User: The target is a DUF1828 domain-containing protein from Companilactobacillus.

Target sequence: MTSIANDKKKRESKMDNDSYLTFPFEMGTLKEIKIRKIISGDQISLTDDGKVVRELILAGIGLNQVQECATKFGVDFDNQTLTITTDIDHVKMAKDKILQTMLLLATR

Starting binder: MSKFEKKLKKKIKKAKKAAKTAEGAAAALQKVARLYEELLAAEGVSPKDRIRLRKLALKALFFLRQLYISLYHEEEEEEEEEEQ

Backbone model:
């Protein structure tokens, strides 16, 4: 029983290079927010894969509102997907920006 | 002050006390947002009440979002220190 929990943590640790960041924040049908972390060379991209945006749209948030908020925080909004790409040394800043975008839209 | 405003202020106060971790702040943020939506849909809420509730709610939600991000960063830094 406890071994299952330990295995889960180890697998998540091994997946840090191309893995998910999980935030305990419910949104529509999502039990938590998952952001995909993609490392390519010296760059990192964080993206909602359109899943958070879809929930926002279903909740009545307009695409213009998403774009305005994304622009405010320096997050790209394209193909109904939120993405931020930066060099790998600025991951903390990128996490902050995409979180602020999603949280502001989700709690307005 | 209306009963709706009093109820929201009480929830905000509890939310701030409960927001000691990132997980707690996220839950607190959602509880305040949920109550705000419920109050706006409640019968007997006047247009003046809606304006007051919106002002109070937006200020509180902004604070809680900033608090959540701050707690998230502190907890992430603690995890990095433990790994080293």
């Amino acid at each position: 029983m406890t071994s299952i929990a330990n295995d889960k943590k180890k697998r998540e640790s091994k997946m840090d290079n191309d893995s998910y960041l999980t935030f305990p924040f419910e949104m529509g049908t999502l039990k938590e927010i998952k952001i995909r972390k993609i490392i390519s060379g010296d760059q990192i991209s964080l993206t909602d894969d359109g899943k958070v945006v879809r929930e926002l749209i279903l909740a009545g948030i307009g695409l213009n509102q998403v774009q305005e908020c994304a622009t405010k925080f320096g997050v790209d909004f394209d193909n109904q997907t939120l993405t931020i790409t930066t060099d790998i040394d600025h991951v903390k800043m990128a996490k902050d920006k995409i979180l602020q975008t999603m949280l502001l839209l989700a709690t307005r | 002050m209306s009963k709706f405003e009093k109820k929201l202020k009480k929830k905000i106060k509890k939310a701030k006390k409960a927001a000691k971790t990132a997980e707690g702040a996220a839950a607190a943020l959602q509880k305040v947002a949920r109550l705000y939506e419920e109050l706006l849909a409640a019968e007997g809420v006047s247009p003046k009440d809606r304006i007051r509730l919106r002002k109070l709610a937006l200020k509180a939600l902004f604070f809680l979002r900033q608090l959540y991000i701050s707690l998230y960063h502190e907890e992430e830094e603690e995890e990095e220190e433990e790994e080293q």

Advisor: All structures and changes in binding here are computed predictions, unconfirmed by measurement.

User: What happens with p.Glu23Ile and p.Tyr68Trp in the binder?

Advisor: Binder Glu23 rests against target Pro24, and binder Tyr68 against target Leu103. The model finds this variant less likely to bind, so the starting binder remains the working design. No reliable pose emerges to show which mutation is responsible.

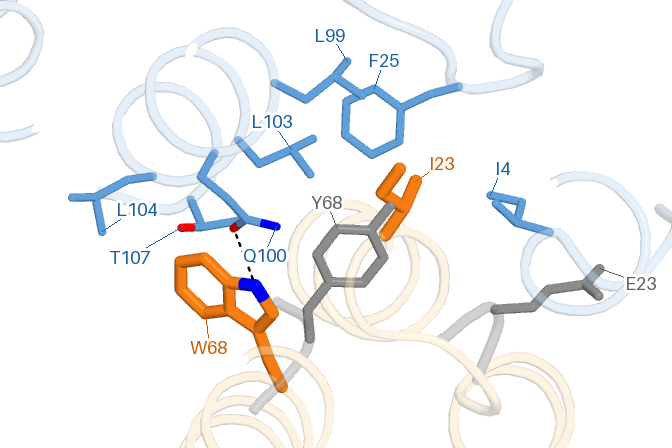
Mutations p.Glu23Ile and p.Tyr68Trp, old side chains gray and new ones orange, with target Phe25, Leu99 and Leu103 in blue. In every panel, a dashed line is a polar contact in that particular model; some don't hold up in repeat predictions, and the text doesn't count them.

User: How about p.Gln66Ala with p.Tyr72Phe?

Advisor: Binder Gln66 grazes target Gln100, while binder Tyr72 meets target Phe23. The predicted likelihood of binding is about unchanged, and neither mutation is kept. Ala66 has no lasting contact, and Phe72 reaches target Phe23 and Leu99, suggesting that the tyrosine hydroxyl is dispensable here.

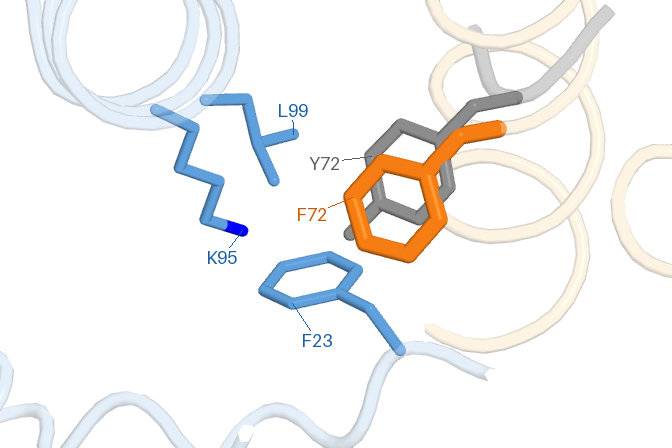
Mutation p.Tyr72Phe with target Phe23, Lys95 and Leu99.

User: What do p.Gln30Asp and p.His73Trp do?

Advisor: Binder Gln30 lies against target Phe25 and Glu26, hydrogen bonding to the latter's backbone, and binder His73 touches target Lys92 and Asp96. Binding is less likely by the model, so both residues stay. The variant's placement is uncertain, though aspartate might be repelled by target Glu26.

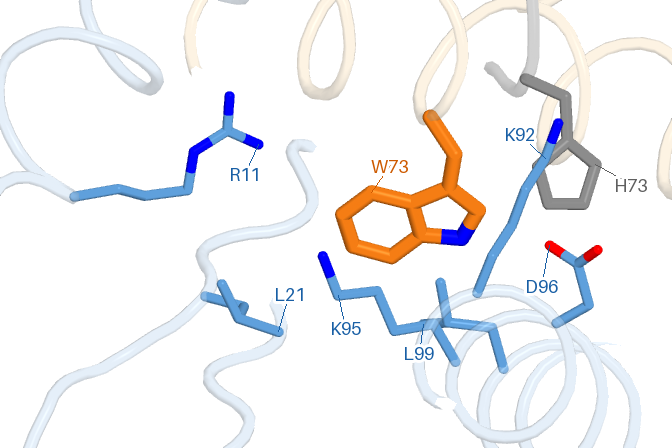
Mutation p.His73Trp with target Lys92, Lys95 and Asp96.

User: And p.Ala26Val with p.Gln66Ser?

Advisor: Binder Ala26 sits on target Pro24, and binder Gln66 brushes target Gln100. The model rates the pair less likely to bind, and it is dropped. There is no dependable structure, but branched valine may fit poorly where alanine needs room for only a methyl group.

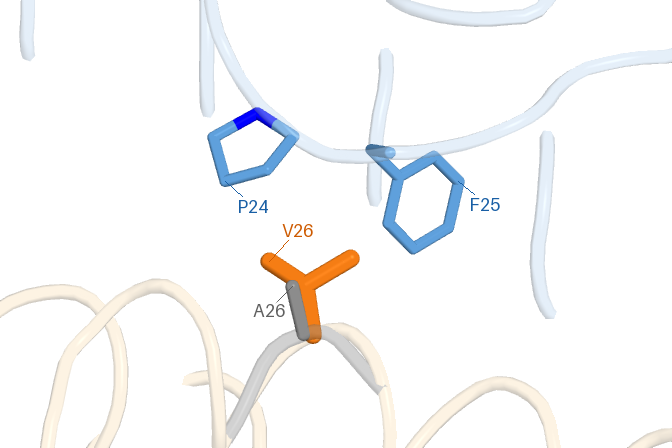
Mutation p.Ala26Val overlaid on the earlier pose, with target Pro24 and Phe25.

User: What comes of p.Glu23Lys and p.Arg65Trp?

Advisor: Binder Glu23 contacts target Pro24, while binder Arg65 lies along target Leu103 and Leu104 and hydrogen bonds to Thr107. This variant is predicted less likely to bind and is set aside. Without a trustworthy pose, contacts cannot implicate either the charge reversal or the bulky ring.

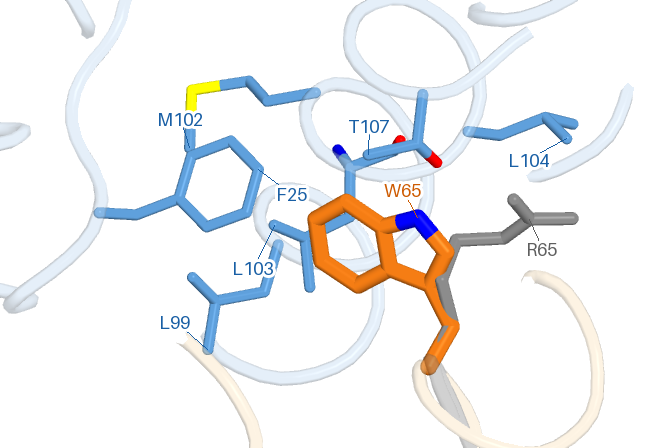
Mutation p.Arg65Trp overlaid on the earlier pose, with target Leu103, Leu104 and Thr107.

User: How does p.Ile69Leu fare with p.Tyr72Phe?

Advisor: Binder Ile69 presses against target Gln100 and Leu103, and binder Tyr72 against target Phe23. Modelled binding becomes less likely, so the working design stands. The pose is unresolved. Since Phe72 is tolerated alongside Ala66, suspicion falls on leucine's different branching at position 69.

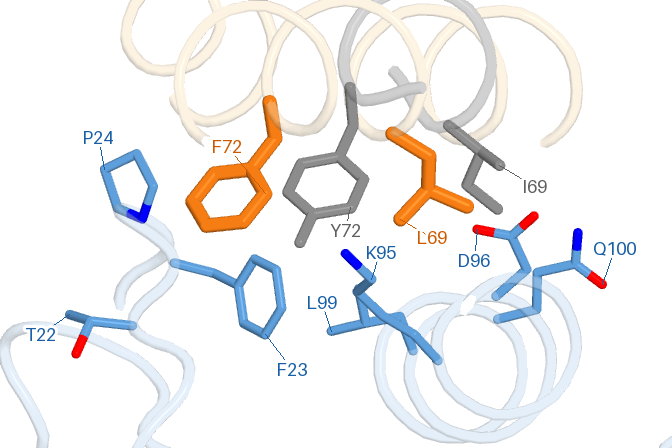
Mutations p.Ile69Leu and p.Tyr72Phe with target Phe23, Leu99 and Gln100.

User: What about p.Leu29Phe and p.Gln30Asn?

Advisor: Both are in the binder's second helix. Leu29 touches target Phe25 and Thr107, and Gln30 touches target Phe25 and Glu26, bonding to the Glu26 backbone. By the model, this variant is far more likely to bind, and it becomes the working design.

Phe29 keeps leucine's contacts and adds target Leu103. Asn30, one methylene shorter than glutamine, hydrogen bonds to the target backbone at both Pro24 and Glu26. Elsewhere, binder Ala26 gains target Phe25, binder Leu58 gains target Thr107, and binder Tyr68 trades target Leu103 for Pro24, while binder Arg65 loses its hydrogen bond. The ring probably covers the hydrophobic patch more fully while the shorter amide suits the loop's backbone, but neither mutation can be credited alone.

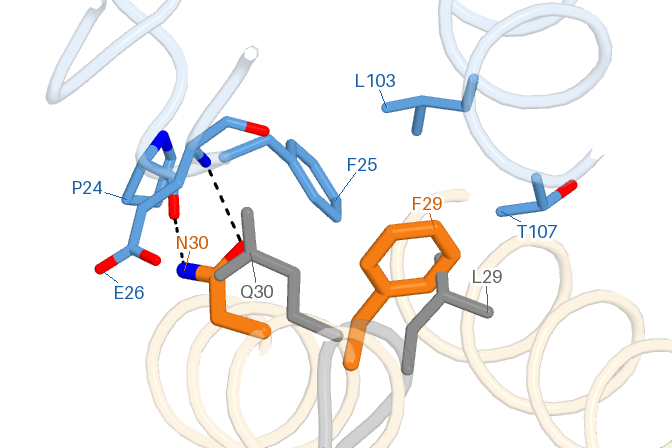
Mutations p.Leu29Phe and p.Gln30Asn with target Pro24, Phe25, Glu26, Leu103 and Thr107.

User: What follows from p.Tyr68Asn and p.Ile69Ala?

Advisor: Binder Tyr68 now nestles among target Phe23, Pro24, Phe25 and Leu99, and binder Ile69 meets target Gln100. Predicted binding is far less likely, and the pair is discarded. The model cannot place the variant reliably, but shrinking both side chains plausibly strips much of the third helix's nonpolar contact.

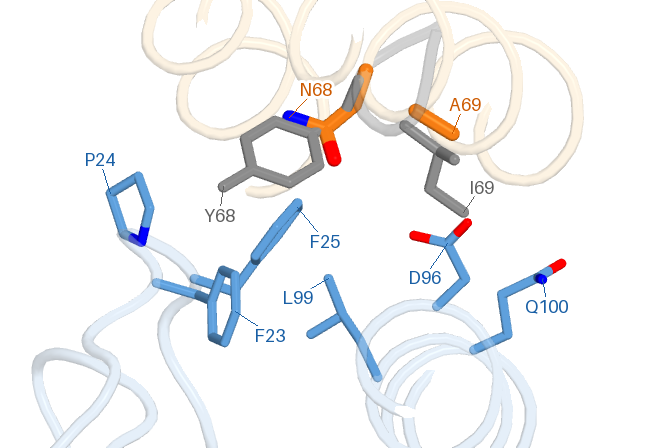
Mutations p.Tyr68Asn and p.Ile69Ala overlaid on the earlier pose, with target Phe23, Phe25, Leu99 and Gln100.

User: And p.Tyr72Trp with p.His73Asp?

Advisor: Binder Tyr72 touches target Phe23, and binder His73 hydrogen bonds to target Asp96. The variant is about as likely to bind in the model and is not adopted. Trp72 contacts target Phe23 and Lys95. Asp73 forms a salt bridge with target Lys95 but sits near the negative Asp96. Binder Glu77 gains a salt bridge while Glu76 and Glu80 lose theirs, so gains and losses may cancel.

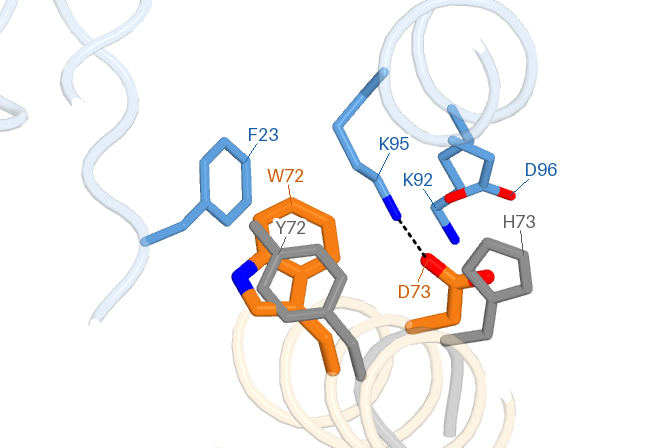
Mutations p.Tyr72Trp and p.His73Asp with target Phe23, Lys92, Lys95 and Asp96.

User: How do p.Ala26Ile and p.Arg65Asn turn out?

Advisor: Binder Ala26 tucks against target Pro24 and Phe25, and binder Arg65 against target Gln100 and Leu103. The model judges binding far less likely, so neither carries forward. No clear pose results, though as with valine, a larger residue at position 26 may crowd the target's loop.

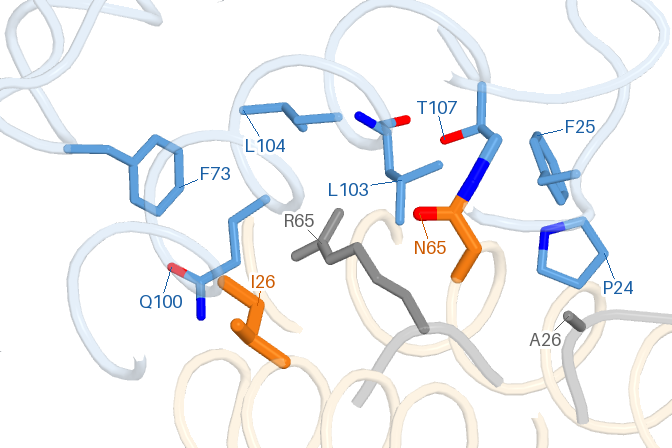
Mutations p.Ala26Ile and p.Arg65Asn with target Pro24, Phe25, Gln100 and Leu103.

User: What if p.Tyr68Trp is paired with p.Glu76Tyr?

Advisor: Binder Tyr68 spans the target's Phe23 to Phe25 stretch and Leu99, and binder Glu76 forms a salt bridge with target Lys95. Far less likely to bind by prediction, this variant is left behind. Its geometry is uncertain, but tyrosine lacks the charge for that bridge, and both Trp68 variants fare poorly, hinting that the ring is too large.

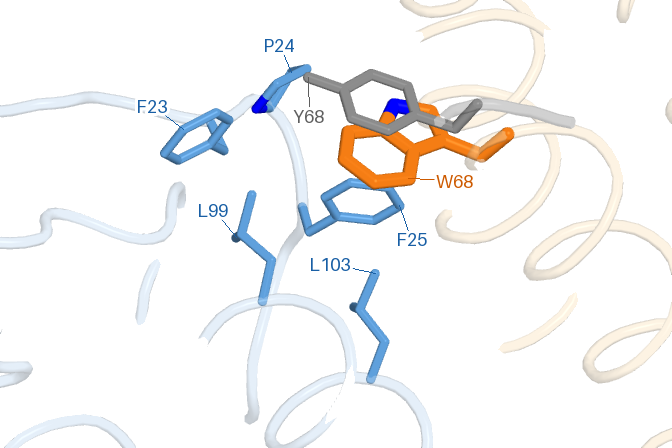
Mutation p.Tyr68Trp with target Phe23, Pro24, Phe25 and Leu99.

User: What is the effect of p.Arg34Asp and p.Glu77Trp?

Advisor: Binder Arg34 makes a salt bridge with target Glu26, while binder Glu77 has no consistent partner. Binding comes out far less likely in the model, and the working design holds. No pose is dependable, but Asp34 would presumably turn an attraction into a repulsion.

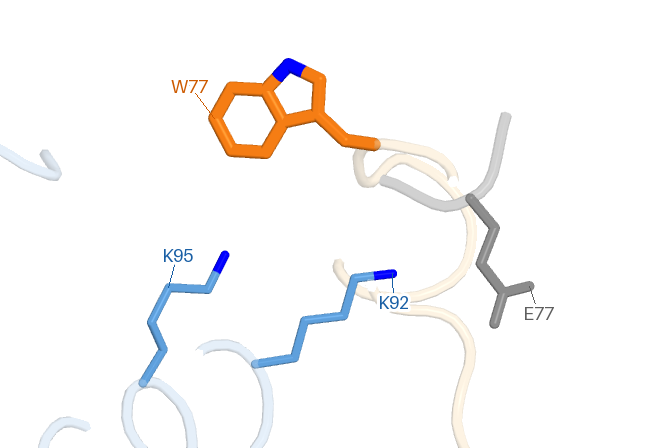
Mutation p.Glu77Trp overlaid on the earlier pose, with target Lys92 and Lys95.

User: How about p.Arg65Glu with p.Ser70Lys?

Advisor: Binder Arg65 leans on target Gln100 and Leu103, and binder Ser70 makes no lasting target contact. The model finds the variant more likely to bind, making it the working design.

Glu65 touches target Leu103, and Lys70 has no stable target partner. Binder His73 gains target Lys92, while binder Phe29 loses target Thr107 and binder Tyr72 loses target Phe23. These contacts do not explain the improvement.

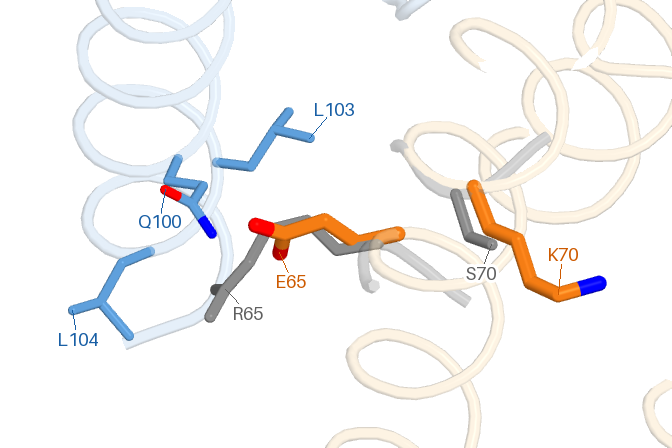
Mutations p.Arg65Glu and p.Ser70Lys with target Gln100, Leu103 and Leu104.

User: And p.Ser46Thr with p.Glu65Arg?

Advisor: Ser46, in a binder loop, has no regular target contact, and binder Glu65 rests on target Leu103. The pair makes binding less likely by the model and is not kept. Thr46 also lacks a partner, Arg65 regains target Gln100, and the contacts just lost at target Thr107 and Phe23 return. Because Lys70 is still present, this points to a preference for glutamate over arginine at position 65, although Thr46 could contribute.

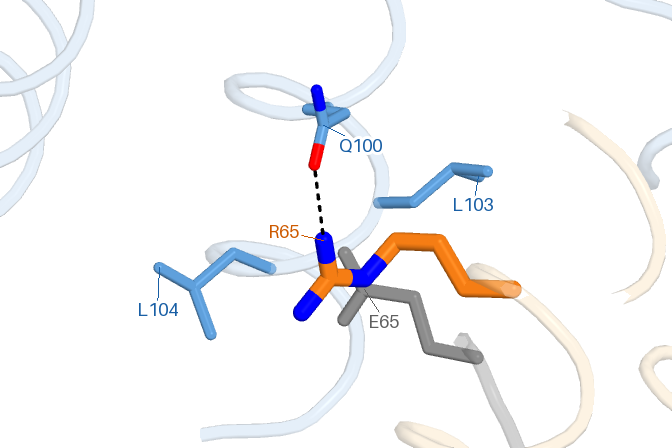
Mutation p.Glu65Arg with target Gln100, Leu103 and Leu104.

User: What do p.Asn30Phe and p.Glu76Asp bring?

Advisor: Binder Asn30 bonds to the target backbone at Pro24 and Glu26, and binder Glu76 pairs with target Lys95. This variant is computed to be far less likely to bind, so both residues stay. The binder docks differently, with Phe30 on target Asp96, Leu99, Gln100 and Leu103, and Asp76 lacking a steady partner. Phenylalanine cannot make the amide's hydrogen bonds, which may be what holds the earlier orientation.

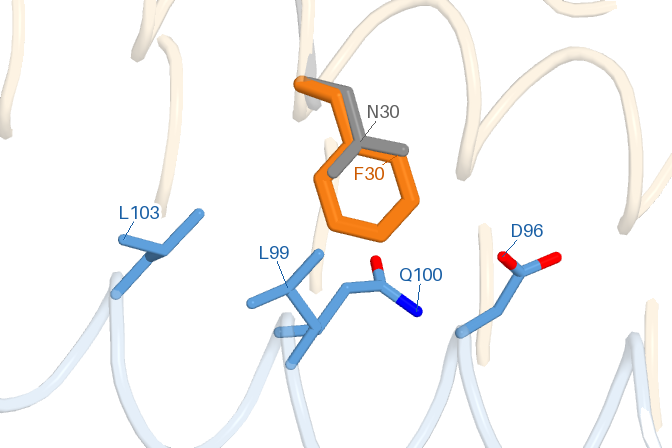
Mutation p.Asn30Phe, with the old binder overlaid on the new pose, beside target Asp96, Leu99, Gln100 and Leu103.

User: What happens with p.Leu58Ala and p.Glu76Arg?

Advisor: Binder Leu58 lies against target Thr107, and binder Glu76 has its salt bridge to target Lys95. The prediction is that binding is far less likely, and the pair is dropped. Ala58 only skims target Thr107, while Arg76 puts positive charge beside target Lys95. Lost packing and repulsion may both matter.

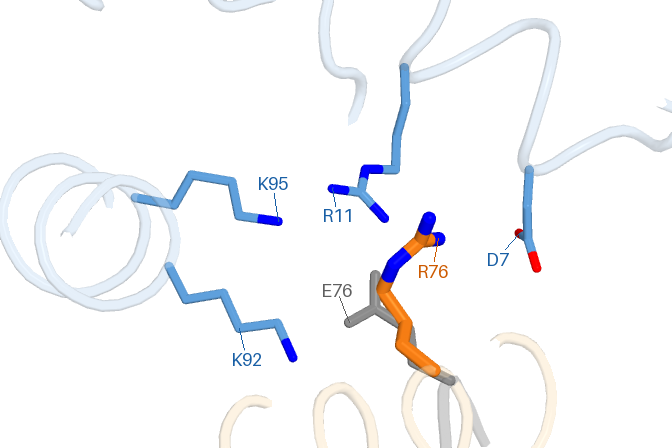
Mutation p.Glu76Arg with target Asp7, Arg11, Lys92 and Lys95.

User: How does p.Glu65Gln do with p.Tyr68Leu?

Advisor: Binder Glu65 contacts target Leu103, and binder Tyr68 contacts target Phe23, Pro24, Phe25 and Leu99. The model rates this variant far less likely to bind, leaving the working design in place. It has no convincing pose. Leucine may be unable to replace a flat aromatic ring, though the charge lost at position 65 could also count.

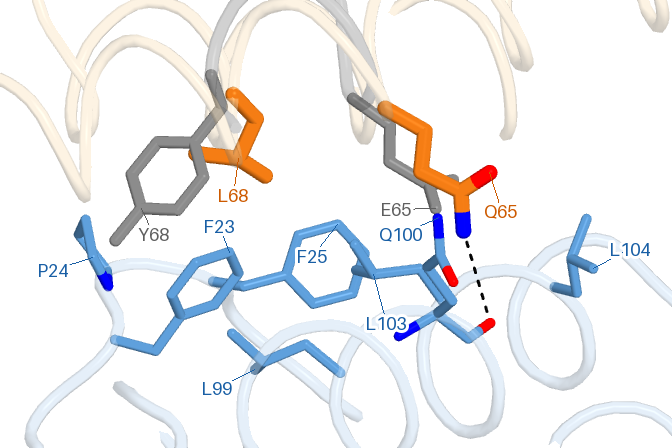
Mutations p.Glu65Gln and p.Tyr68Leu with target Phe23, Phe25, Leu99 and Leu103.

User: What about p.Phe29Tyr and p.Tyr72Gln?

Advisor: Binder Phe29 sits against target Phe25 and Leu103, and binder Tyr72 now hydrogen bonds to target Lys95. Binding is more likely according to the model, and this variant takes over as the working design.

Tyr29 keeps the same partners, and Gln72 only grazes target Lys95. Binder Leu61 loses target Thr107, and binder His73 loses target Lys92. An aromatic ring seems unnecessary at position 72, but the contacts leave the gain unexplained.

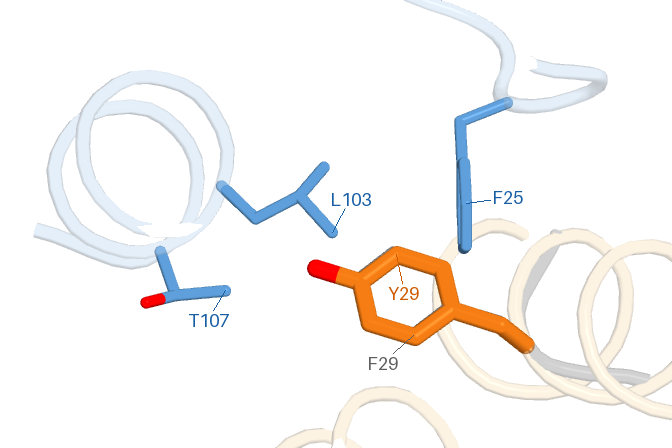
Mutation p.Phe29Tyr with target Phe25, Leu103 and Thr107.

User: And p.Asn30Asp with p.Gln72Asp?

Advisor: Binder Asn30 touches target Phe25 and bonds to the backbone of Pro24 and Glu26, while binder Gln72 brushes target Lys95. The variant is far less likely to bind by the model and is not adopted. The pose shifts, and although Asp72 gains a salt bridge to target Lys95, Asp30 loses the backbone bonds and lies near the negative target Glu26. Aspartate resembles asparagine in shape but lacks its hydrogen bond donor, so that loss and the repulsion probably outweigh the new bridge.

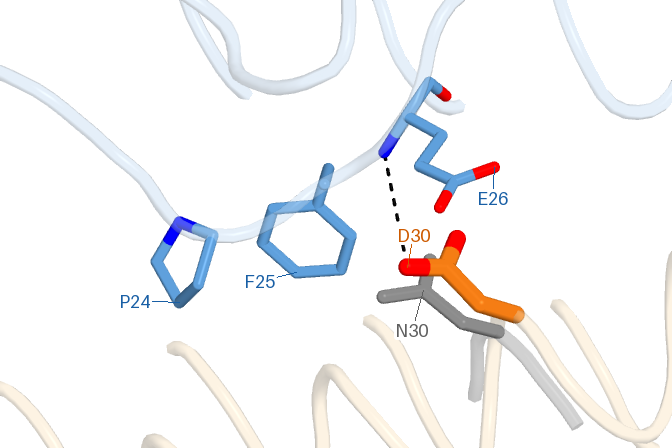
Mutation p.Asn30Asp with target Pro24, Phe25 and Glu26.

User: Which design is best overall?

Advisor: It carries p.Leu29Tyr, p.Gln30Asn, p.Arg65Glu, p.Ser70Lys and p.Tyr72Gln relative to the start. The model finds it far more likely to bind than the starting binder and is confident of its interface.

Final binder: MSKFEKKLKKKIKKAKKAAKTAEGAAAAYNKVARLYEELLAAEGVSPKDRIRLRKLALKALFFLEQLYIKLQHEEEEEEEEEEQ

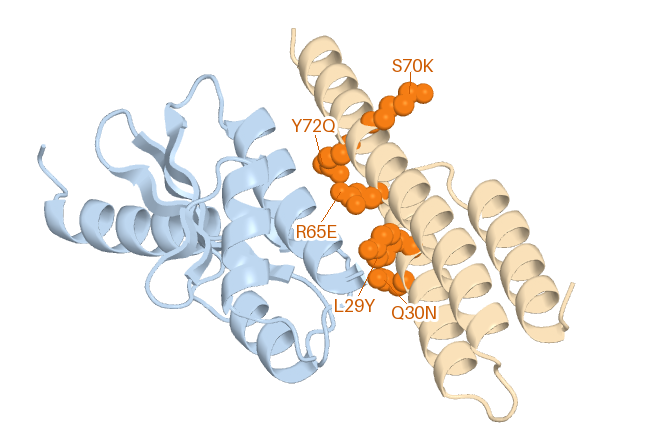
The final complex, target pale blue and binder pale orange, with side chains that differ from the start as orange spheres.

User: What does this target want from a binder?

Advisor: The predictions favor aromatic rings on its hydrophobic patch: tyrosine or phenylalanine at binder position 29, against target Phe25 and Leu103, and tyrosine at binder position 68, against target Phe23, Pro24, Phe25 and Leu99. Along the target's loop, they favor a small binder Ala26 and the short, neutral amide of binder Asn30, which bonds to the backbone.

Around that core, binder Leu58 and Ile69 supply packing against target Thr107 and Gln100, and binder His73 hydrogen bonds to target Asp96. Binder Arg34, Glu76 and Glu80 complement the charges of target Glu26, Lys95 and Lys92, respectively. Glutamate appears preferable to arginine at binder position 65, while position 72 accepts several side chains.

Since the mutations come in pairs, what to avoid is an inference. In the binder, the predictions argue against larger residues at 26, aspartate or phenylalanine at 30, replacing Tyr68 or Ile69, and giving up the salt bridges of Arg34 or Glu76 without compensation.